Fitting a nanobody to an acidic helix

An acidic surface is awkward to bind. Covering a carboxylate strips away its water, and a binder has to repay that cost with a well-placed charge or hydrogen bond. The site here, on a halobacterial output domain-containing protein from Halobacteria, mixes that problem with others. One target helix carries acidic D34 and E35 beside greasy L30 and V31 and basic R27, while nearby loops present Y21, S22 and E39.

The target sequence: MPESPHDRSNAGPQAYRTDGYSMISTRVVLVIADETGTEIDALPTLYETINPEALDQLVESATDRAVSVTFEYYNHRITVTGDGEIDVRPV

The starting nanobody: QVQLVESGGGLVQAEGSLRLSCLVSGDTSSFNILGWYRQAPGKQREFVARILTERFINYADSVRGRFTISKDNSKKTLYLQMGSLQPEDTAVYYCRLTSLKIYWGQGTQVTVSS

A model of the two together, with the target as the first chain:
């Protein structure tokens, strides 16, 4: 049905090369996969916890480190700052 | 299929230095975390360091300040520069790649003599 001109958004690796690499929401999922030794397709979607697009937009719009977002995902407390740092701690 | 091959292990005296390399081959996503883990005799495998980008690097507390992780994307190689080595750093060091799947190398032995 949807035949986008650039139907690479669901192709995984290549789809993340440009914007996915810079997107904080994608980095959060990858960090949790790495921290827990859990393959990405076995993780709950980030959407169940926080809107990934909103998180991305908030961090991308931040020009200083005054912005910080804290949420829980997959039994970890995650803090993302406007400079793009991600802190992950077990709950 | 992804393969990770570690090299650079060996015997080194305490306070010495060693650089480990991990060659990544096969069909790999550019979206991944590369890391080093180690397993000492009789202990569980433990985290050492990980890198997503040069601005996204984490170290275990026990190695912070002594070890440096880096990667060269053009050579598809992950590095671990280990300095101020101590006998407690003796272990098999493993390279790991985390993407949609998780891949491990076979490991390289590092032995630090007192």
């Amino acid at each position: 049905m949807p035949e986008s001109p650039h139907d690479r958004s669901n192709a995984g690796p290549q789809a993340y090369r440009t914007d996915g690499y810079s997107m904080i929401s994608t980095r959060v999922v990858l960090v949790i996969a790495d921290e827990t030794g859990t393959e990405i397709d076995a993780l709950p979607t980030l959407y169940e916890t926080i809107n990934p697009e909103a998180l991305d937009q908030l961090v991308e719009s931040a020009t200083d480190r005054a912005v910080s977002v804290t949420f829980e995902y997959y039994n970890h407390r995650i803090t993302v700052t406007g400079d793009g740092e991600i802190d992950v701690r077990p709950v | 299929q992804v393969q990770l091959v570690e090299s650079g292990g060996g015997l080194v005296q305490a306070e010495g230095s060693l650089r480990l390399s991990c060659l990544v081959s096969g069909d790999t996503s550019s979206f991944n975390i590369l890391g080093w883990y180690r397993q000492a005799p009789g202990k569980q495998r433990e985290f050492v360091a990980r890198i997503l980008t040069e601005r996204f690097i984490n170290y275990a507390d026990s190695v912070r300040g002594r070890f440096t992780i880096s990667k060269d994307n053009s050579k598809k190689t992950l590095y671990l520069q280990m300095g101020s080595l101590q006998p407690e750093d003796t272990a098999v060091y493993y390279c790991r790649l985390t993407s949609l799947k998780i891949y491990w190398g076979q490991g390289t032995q590092v032995t630090v003599s007192s």

All structures and binding outcomes here are computed, and none is measured. Residues are numbered sequentially along each chain, not by an antibody scheme. Each trial makes substitutions in the binder's running best, which is replaced only when a variant is predicted to do better.

Trial 1 is F31V/R50Q/R55K/L100Q. F31, in CDR1, rests on target T26 and L30. In CDR2, R50 forms salt bridges with target D34 and E35, while R55 has no steady partner. L100, in CDR3, meets target I40 through packing and a backbone hydrogen bond. Relative to the running best, the variant is predicted to bind far worse. It has no reliable pose. Neutral glutamine cannot replace R50's salt bridges, though any of the substitutions could contribute.

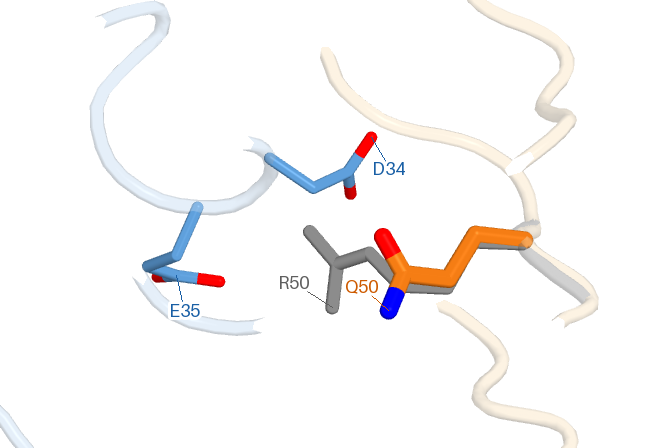
R50Q overlaid on the earlier pose near target D34 and E35, with the old side chain gray, the new one orange and target residues blue. These views use one predicted model apiece and draw its polar contacts as dashes; a bond that most other predictions lack is treated as absent in the text.

Trial 2 is S29L/S30T/I33A/I102N. Binder S29 makes no steady contact, and S30 grazes target Y21. Binder I33 sits on target L30, V31 and D34, while I102 lies along target G37, T38 and E39. This variant binds much worse in the model and cannot be placed with confidence. Shrinking one isoleucine and making the other polar plausibly removes packing on both helix and loop.

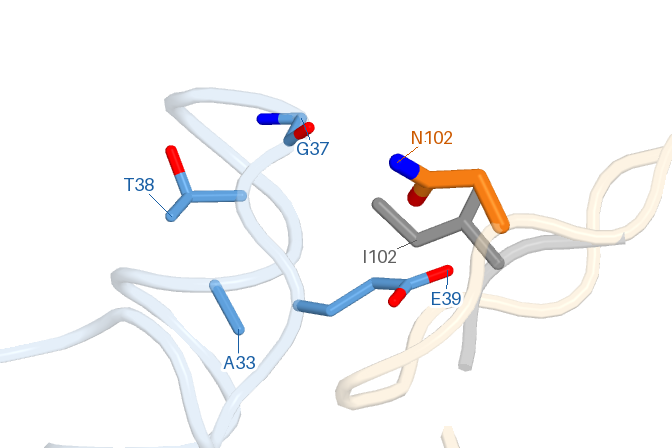
I102N overlaid on the earlier pose near target G37, T38 and E39.

Trial 3 is S30E/F31D/N32Y/K101R. Binder S30 and N32 only brush the target, F31 covers target T26 and L30, and K101 pairs with target E39. Predicted affinity improves, and this becomes the running best. Binder D31 hydrogen-bonds to target S22, including its backbone, and R55 gains a bond to the backbone of target D83. R101 keeps the salt bridge, while E30 and Y32 add little contact. A carboxylate may suit the polar loop better than a ring suited the helix, but its effect is not isolated.

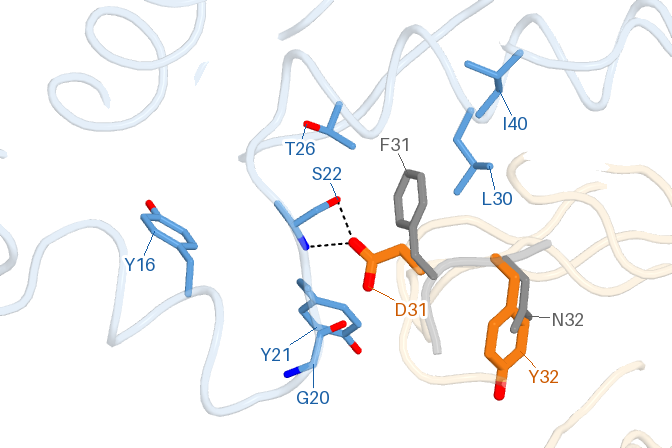
F31D and N32Y beside target Y21, S22, T26 and L30.

Trial 4 is D31N/R55Y/R96Q/L100R. D31 holds target S22, R55 reaches target D83, and L100 lies against target I40. R96, in CDR3, grips target D34 through a salt bridge and a hydrogen bond to its backbone. With these applied, modelled binding weakens sharply, and no dependable pose emerges. Removing two arginines from acidic partners is a likely cause.

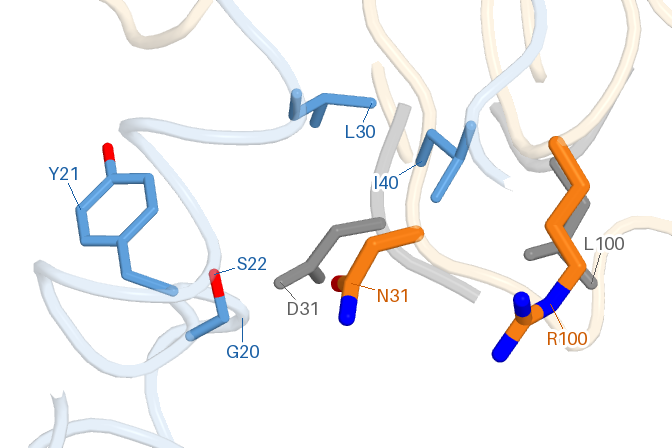
D31N and L100R overlaid on the earlier pose near target S22 and I40.

Trial 5 is R55K/S99Y. R55 packs and hydrogen-bonds at target D83, while S99 skims target L30 and I40. The pair is expected to bind far worse than the running best. K55 finds no steady partner, Y99 still only skims the surface, and binder L100 stops packing on target I40. Lysine may lack arginine's reach despite sharing its charge, or the tyrosine may disturb CDR3.

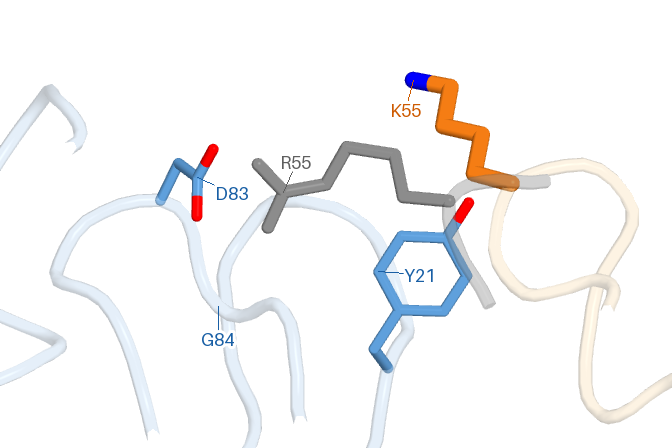
R55K beside target Y21, D83 and G84.

Trial 6 is I33L/T98R. Binder I33 sits on the target helix, and T98 tucks against target A33 and D34, hydrogen-bonding to the latter. The variant's predicted binding is much poorer, with no trustworthy pose. An arginine near D34 sounds attractive, but it may not fit where threonine did, and leucine also changes the packing shape.

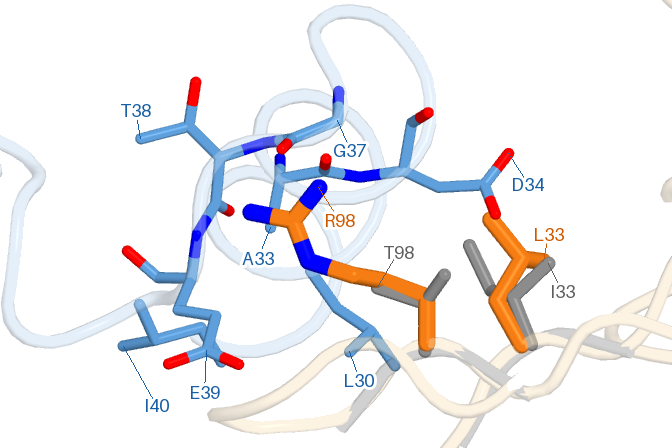
T98R and I33L overlaid on the earlier pose near target L30, A33 and D34.

Trial 7 is L100F/R101S. L100 packs and makes a backbone bond at target I40, and R101 forms a salt bridge with target E39. Computed affinity weakens. F100 spreads over target I40 and D41 but loses the backbone bond, S101 hardly reaches target E39, and binder I102 loses its own backbone bond to E39. The extra aromatic contact apparently cannot pay for the lost polar ones.

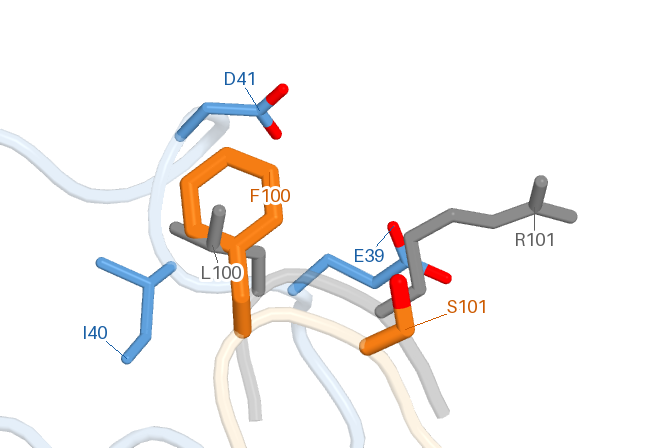
L100F and R101S beside target E39, I40 and D41.

Trial 8 is D31L/F56L. D31 hydrogen-bonds to target S22, and F56, in CDR2, covers target V31 and I86. With both leucines in place, modelled binding weakens. Binder L31 packs on target Y21 and L30, while L56 keeps target I86 but trades V31 for R27. Losing the S22 bonds, the ring over V31, or both could explain it.

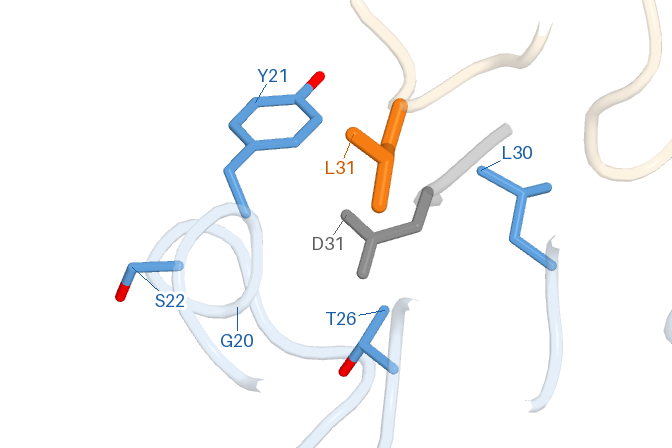
D31L beside target Y21, S22 and L30.

Trial 9 is Y32N/L52M/S99G/R101K. Binder Y32 and S99 touch the target only lightly, L52 leans on target R27, and R101 pairs with target E39. Relative to the running best, this is predicted to bind better, so it is carried forward. The pose shifts. M52 spans target R27 and L30, and K101 bridges target E39 and D41, although binder F56 leaves target I86. N32 and G99 remain marginal. Flexible methionine may follow the helix more closely and glycine may let CDR3 settle, but the credit cannot be divided.

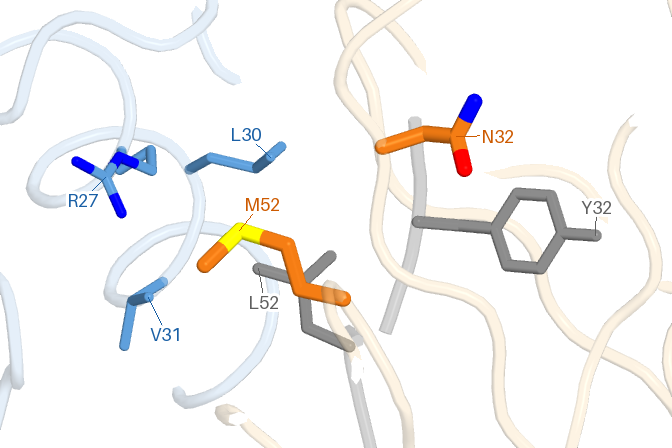
L52M and Y32N beside target R27, L30 and V31.

Trial 10 is D31N/R50P/E54D/R55M. In the shifted pose, D31 only brushes target S22, T26 and L30, and E54 has no steady contact. R50 forms salt bridges with target D34 and E35, and R55 with target D83. The variant binds far worse in the model, which cannot settle on a pose. Both arginines' salt bridges are forfeited, and proline may also distort the binder's backbone.

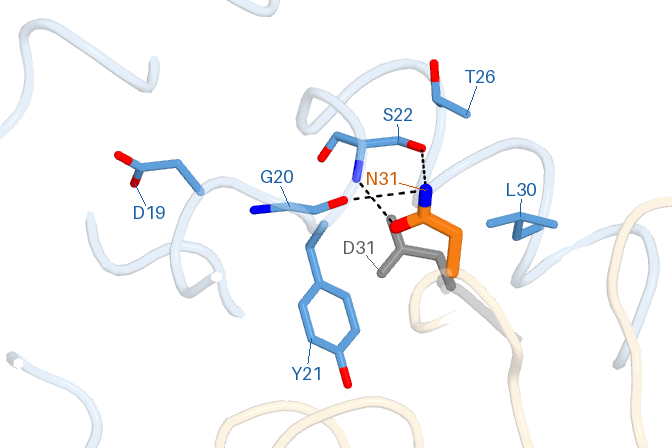
D31N beside target Y21, S22, T26 and L30.

Trial 11 is D31W/M52N/R55K/T98Y. D31 is lightly engaged, M52 covers target R27 and L30, R55 pairs with target D83, and T98 bonds to target D34. Predicted affinity drops steeply, leaving no credible pose. Two large rings may crowd the helix, while asparagine offers little of methionine's nonpolar surface.

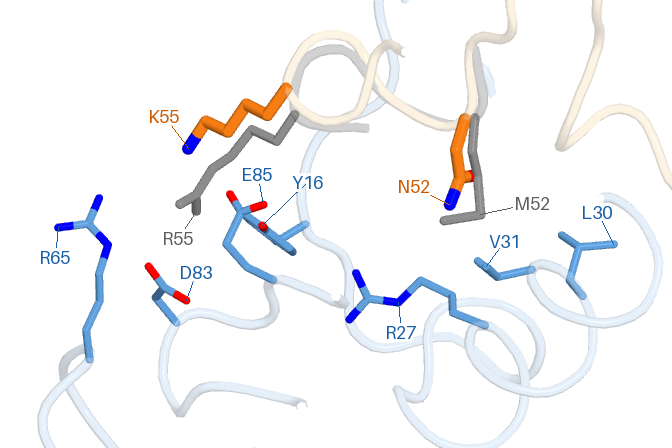
R55K and M52N overlaid on the earlier pose near target R27, L30 and D83.

Trial 12 is M52F/F56L/L100S/I102Y. M52 and F56 rest on the target helix, L100 makes a backbone bond to target I40, and I102 follows the target loop from G37 to E39. Once these are applied, binding is expected to weaken greatly, and the placement is uncertain. Most of the new side chains are still good at packing, which suggests that shape matters as well as greasiness.

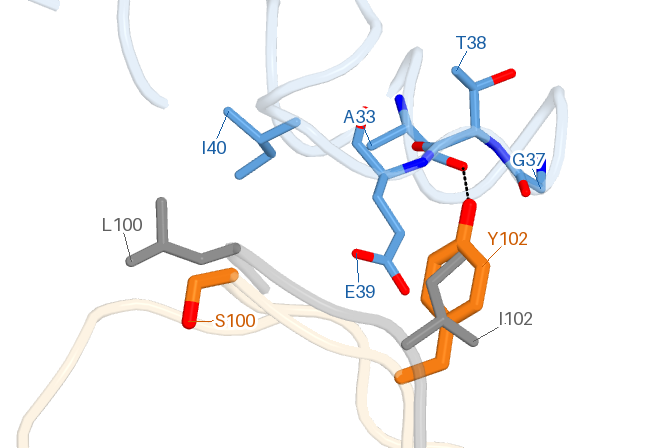
I102Y and L100S beside target G37, T38, E39 and I40.

Trial 13 is R50W/R96F/T98I/I102G. R50, R96 and T98 all make polar contacts with target D34, and I102 packs on the adjoining target loop. Against the running best, predicted binding is far worse, without a reliable pose. The likely problem is that D34 would be covered by hydrophobic groups with its polar partners gone.

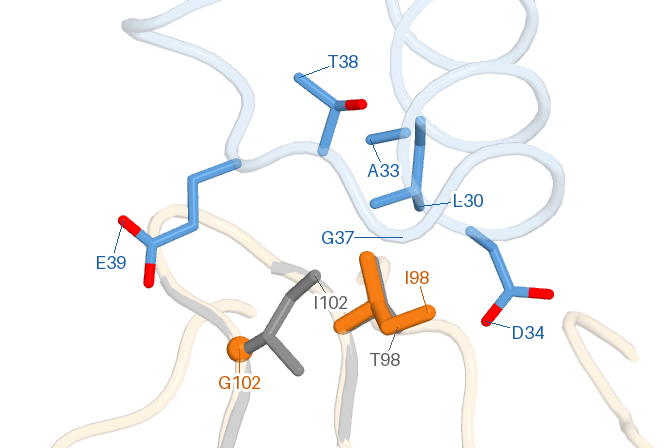
T98I and I102G overlaid on the earlier pose near target A33, D34, G37 and E39.

Trial 14 is N32Y/T53D. N32 grazes target L30, and T53, in CDR2, has no steady contact. This variant binds better in the model and becomes the running best. D53 forms a salt bridge with target R27 and packs on target Y21, which binder R55 now touches too. Y32 still only grazes target L30. Pairing an acid with the helix's basic residue is the more evident explanation, though the tyrosine could help indirectly.

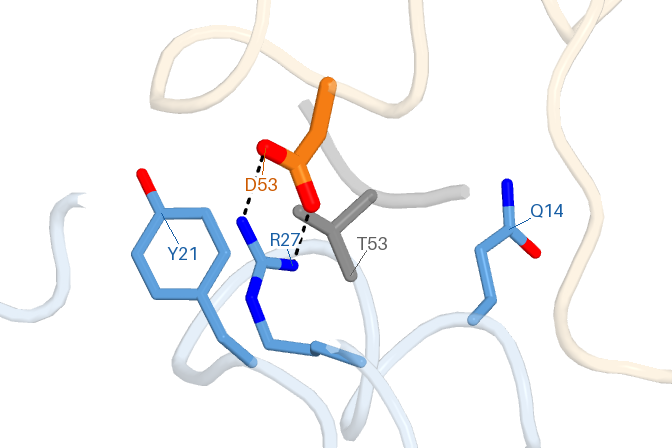
T53D beside target Q14, Y21 and R27.

Trial 15 is S29G/R96F. S29 has no steady contact, while R96 holds target D34 by side chain and backbone. Computed affinity falls a long way. G29 also stays clear of the target, F96 merely packs on target D34, and binder I102 loses its backbone bond to target E39. This points to R96F, since a ring can cover a carboxylate but cannot balance its charge.

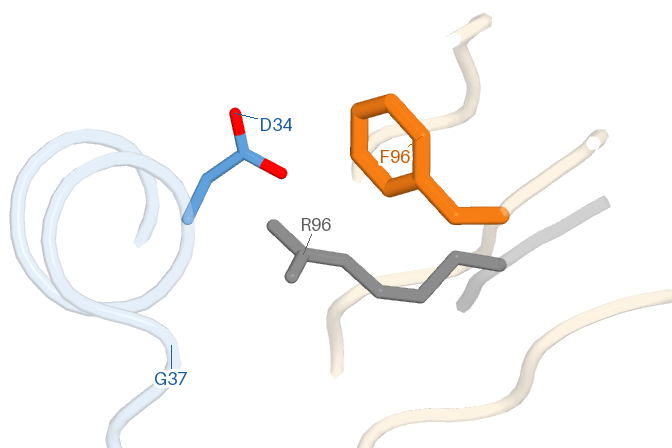
R96F beside target D34 and G37.

Trial 16 is E30S/I33V/D53T/L100I. Binder E30 brushes target Y16, and L100 now only brushes target E39 and I40. Binder I33 covers target L30, V31 and D34, and D53 pairs with target R27. With these applied, modelled binding weakens greatly. The pose shifts, binder V33 misses target V31, T53 lacks the salt bridge, R55 leaves target Y21, and S30 has no steady contact. I100 makes a backbone bond to target I40 and R50 adds packing on target D34, but these gains apparently fall short of the losses.

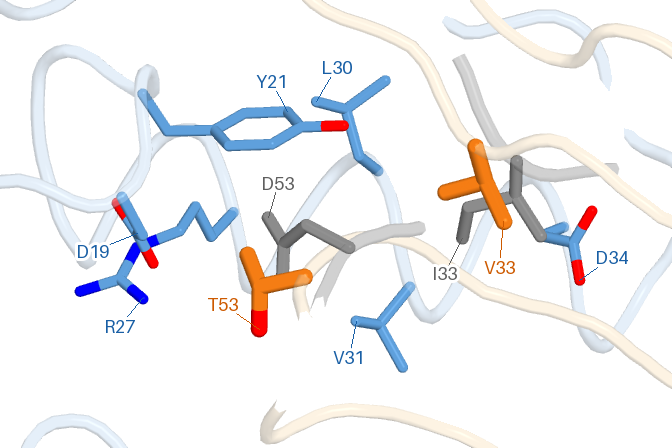
I33V and D53T beside target Y21, R27, L30, V31 and D34.

Trial 17 is R96E/K101Y. R96 pairs with target D34, and K101 now simply packs on target E39. The variant is predicted to bind much worse than the running best, and its pose is unresolved. Glutamate would face another acid at D34, so repulsion is a likely cause, compounded perhaps by losing the lysine's charge.

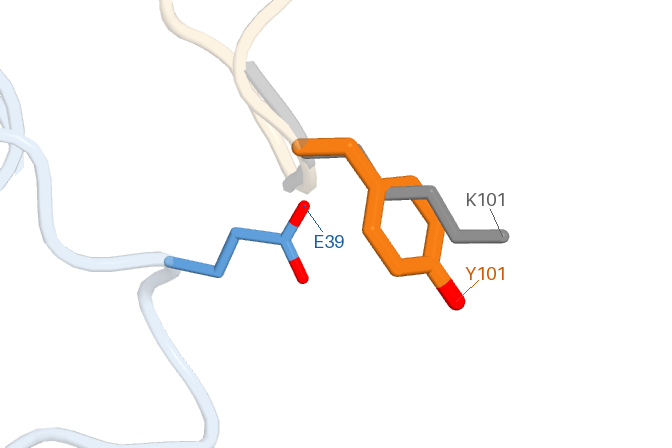
K101Y overlaid on the earlier pose near target E39.

Trial 18 is F56R/I102H. F56 covers target V31, while I102 packs along target G37, T38 and E39 and makes a backbone bond to E39. This variant binds far worse in the model and yields no convincing pose. Both substitutions put polar groups where nonpolar side chains were packing, which may cost more than any attraction to the target's acids returns.

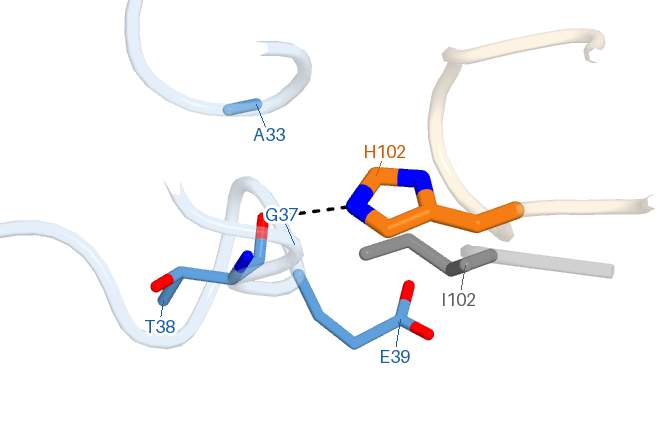
I102H beside target G37, T38 and E39.

The overall best is the design from trial 14. It differs from the start by S30E/F31D/N32Y/L52M/T53D/S99G, has a confidently modelled interface, and is predicted to bind far better.

Its sequence: QVQLVESGGGLVQAEGSLRLSCLVSGDTSEDYILGWYRQAPGKQREFVARIMDERFINYADSVRGRFTISKDNSKKTLYLQMGSLQPEDTAVYYCRLTGLKIYWGQGTQVTVSS

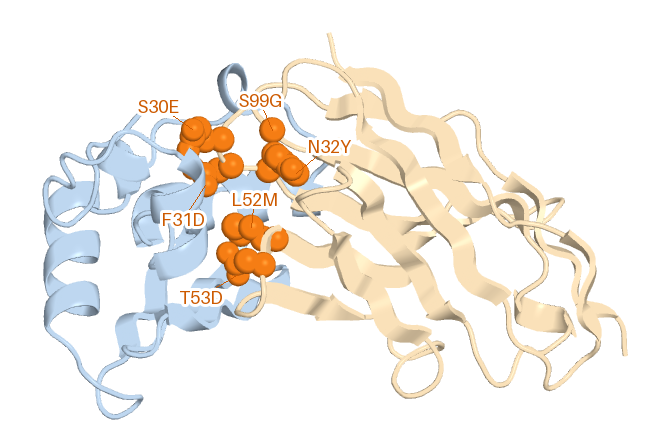
The final complex, with the target pale blue, the binder pale orange and side chains that differ from the start as orange spheres.

For this target, the predictions favor surrounding D34 with polar partners: binder R96, R50 (which also reaches target E35) and the small hydroxyl side chain of T98. Beside them, they favor fitted nonpolar packing, with binder I33, M52 and F56 on the target helix and I102 along the G37 to E39 loop. Acids suit the other side of the site, where binder D53 pairs with target R27 and D31 hydrogen-bonds to target S22. The predictions also support keeping binder R55, which ends up on target Y21, and a long basic side chain at binder position 101, beside target E39.

They disfavor removing or reversing the positive charges around target D34, adding bulk at binder positions 98 and 99, and replacing the isoleucines or F56. Every trial changes several residues, so these preferences are firmer as a pattern than at any single position.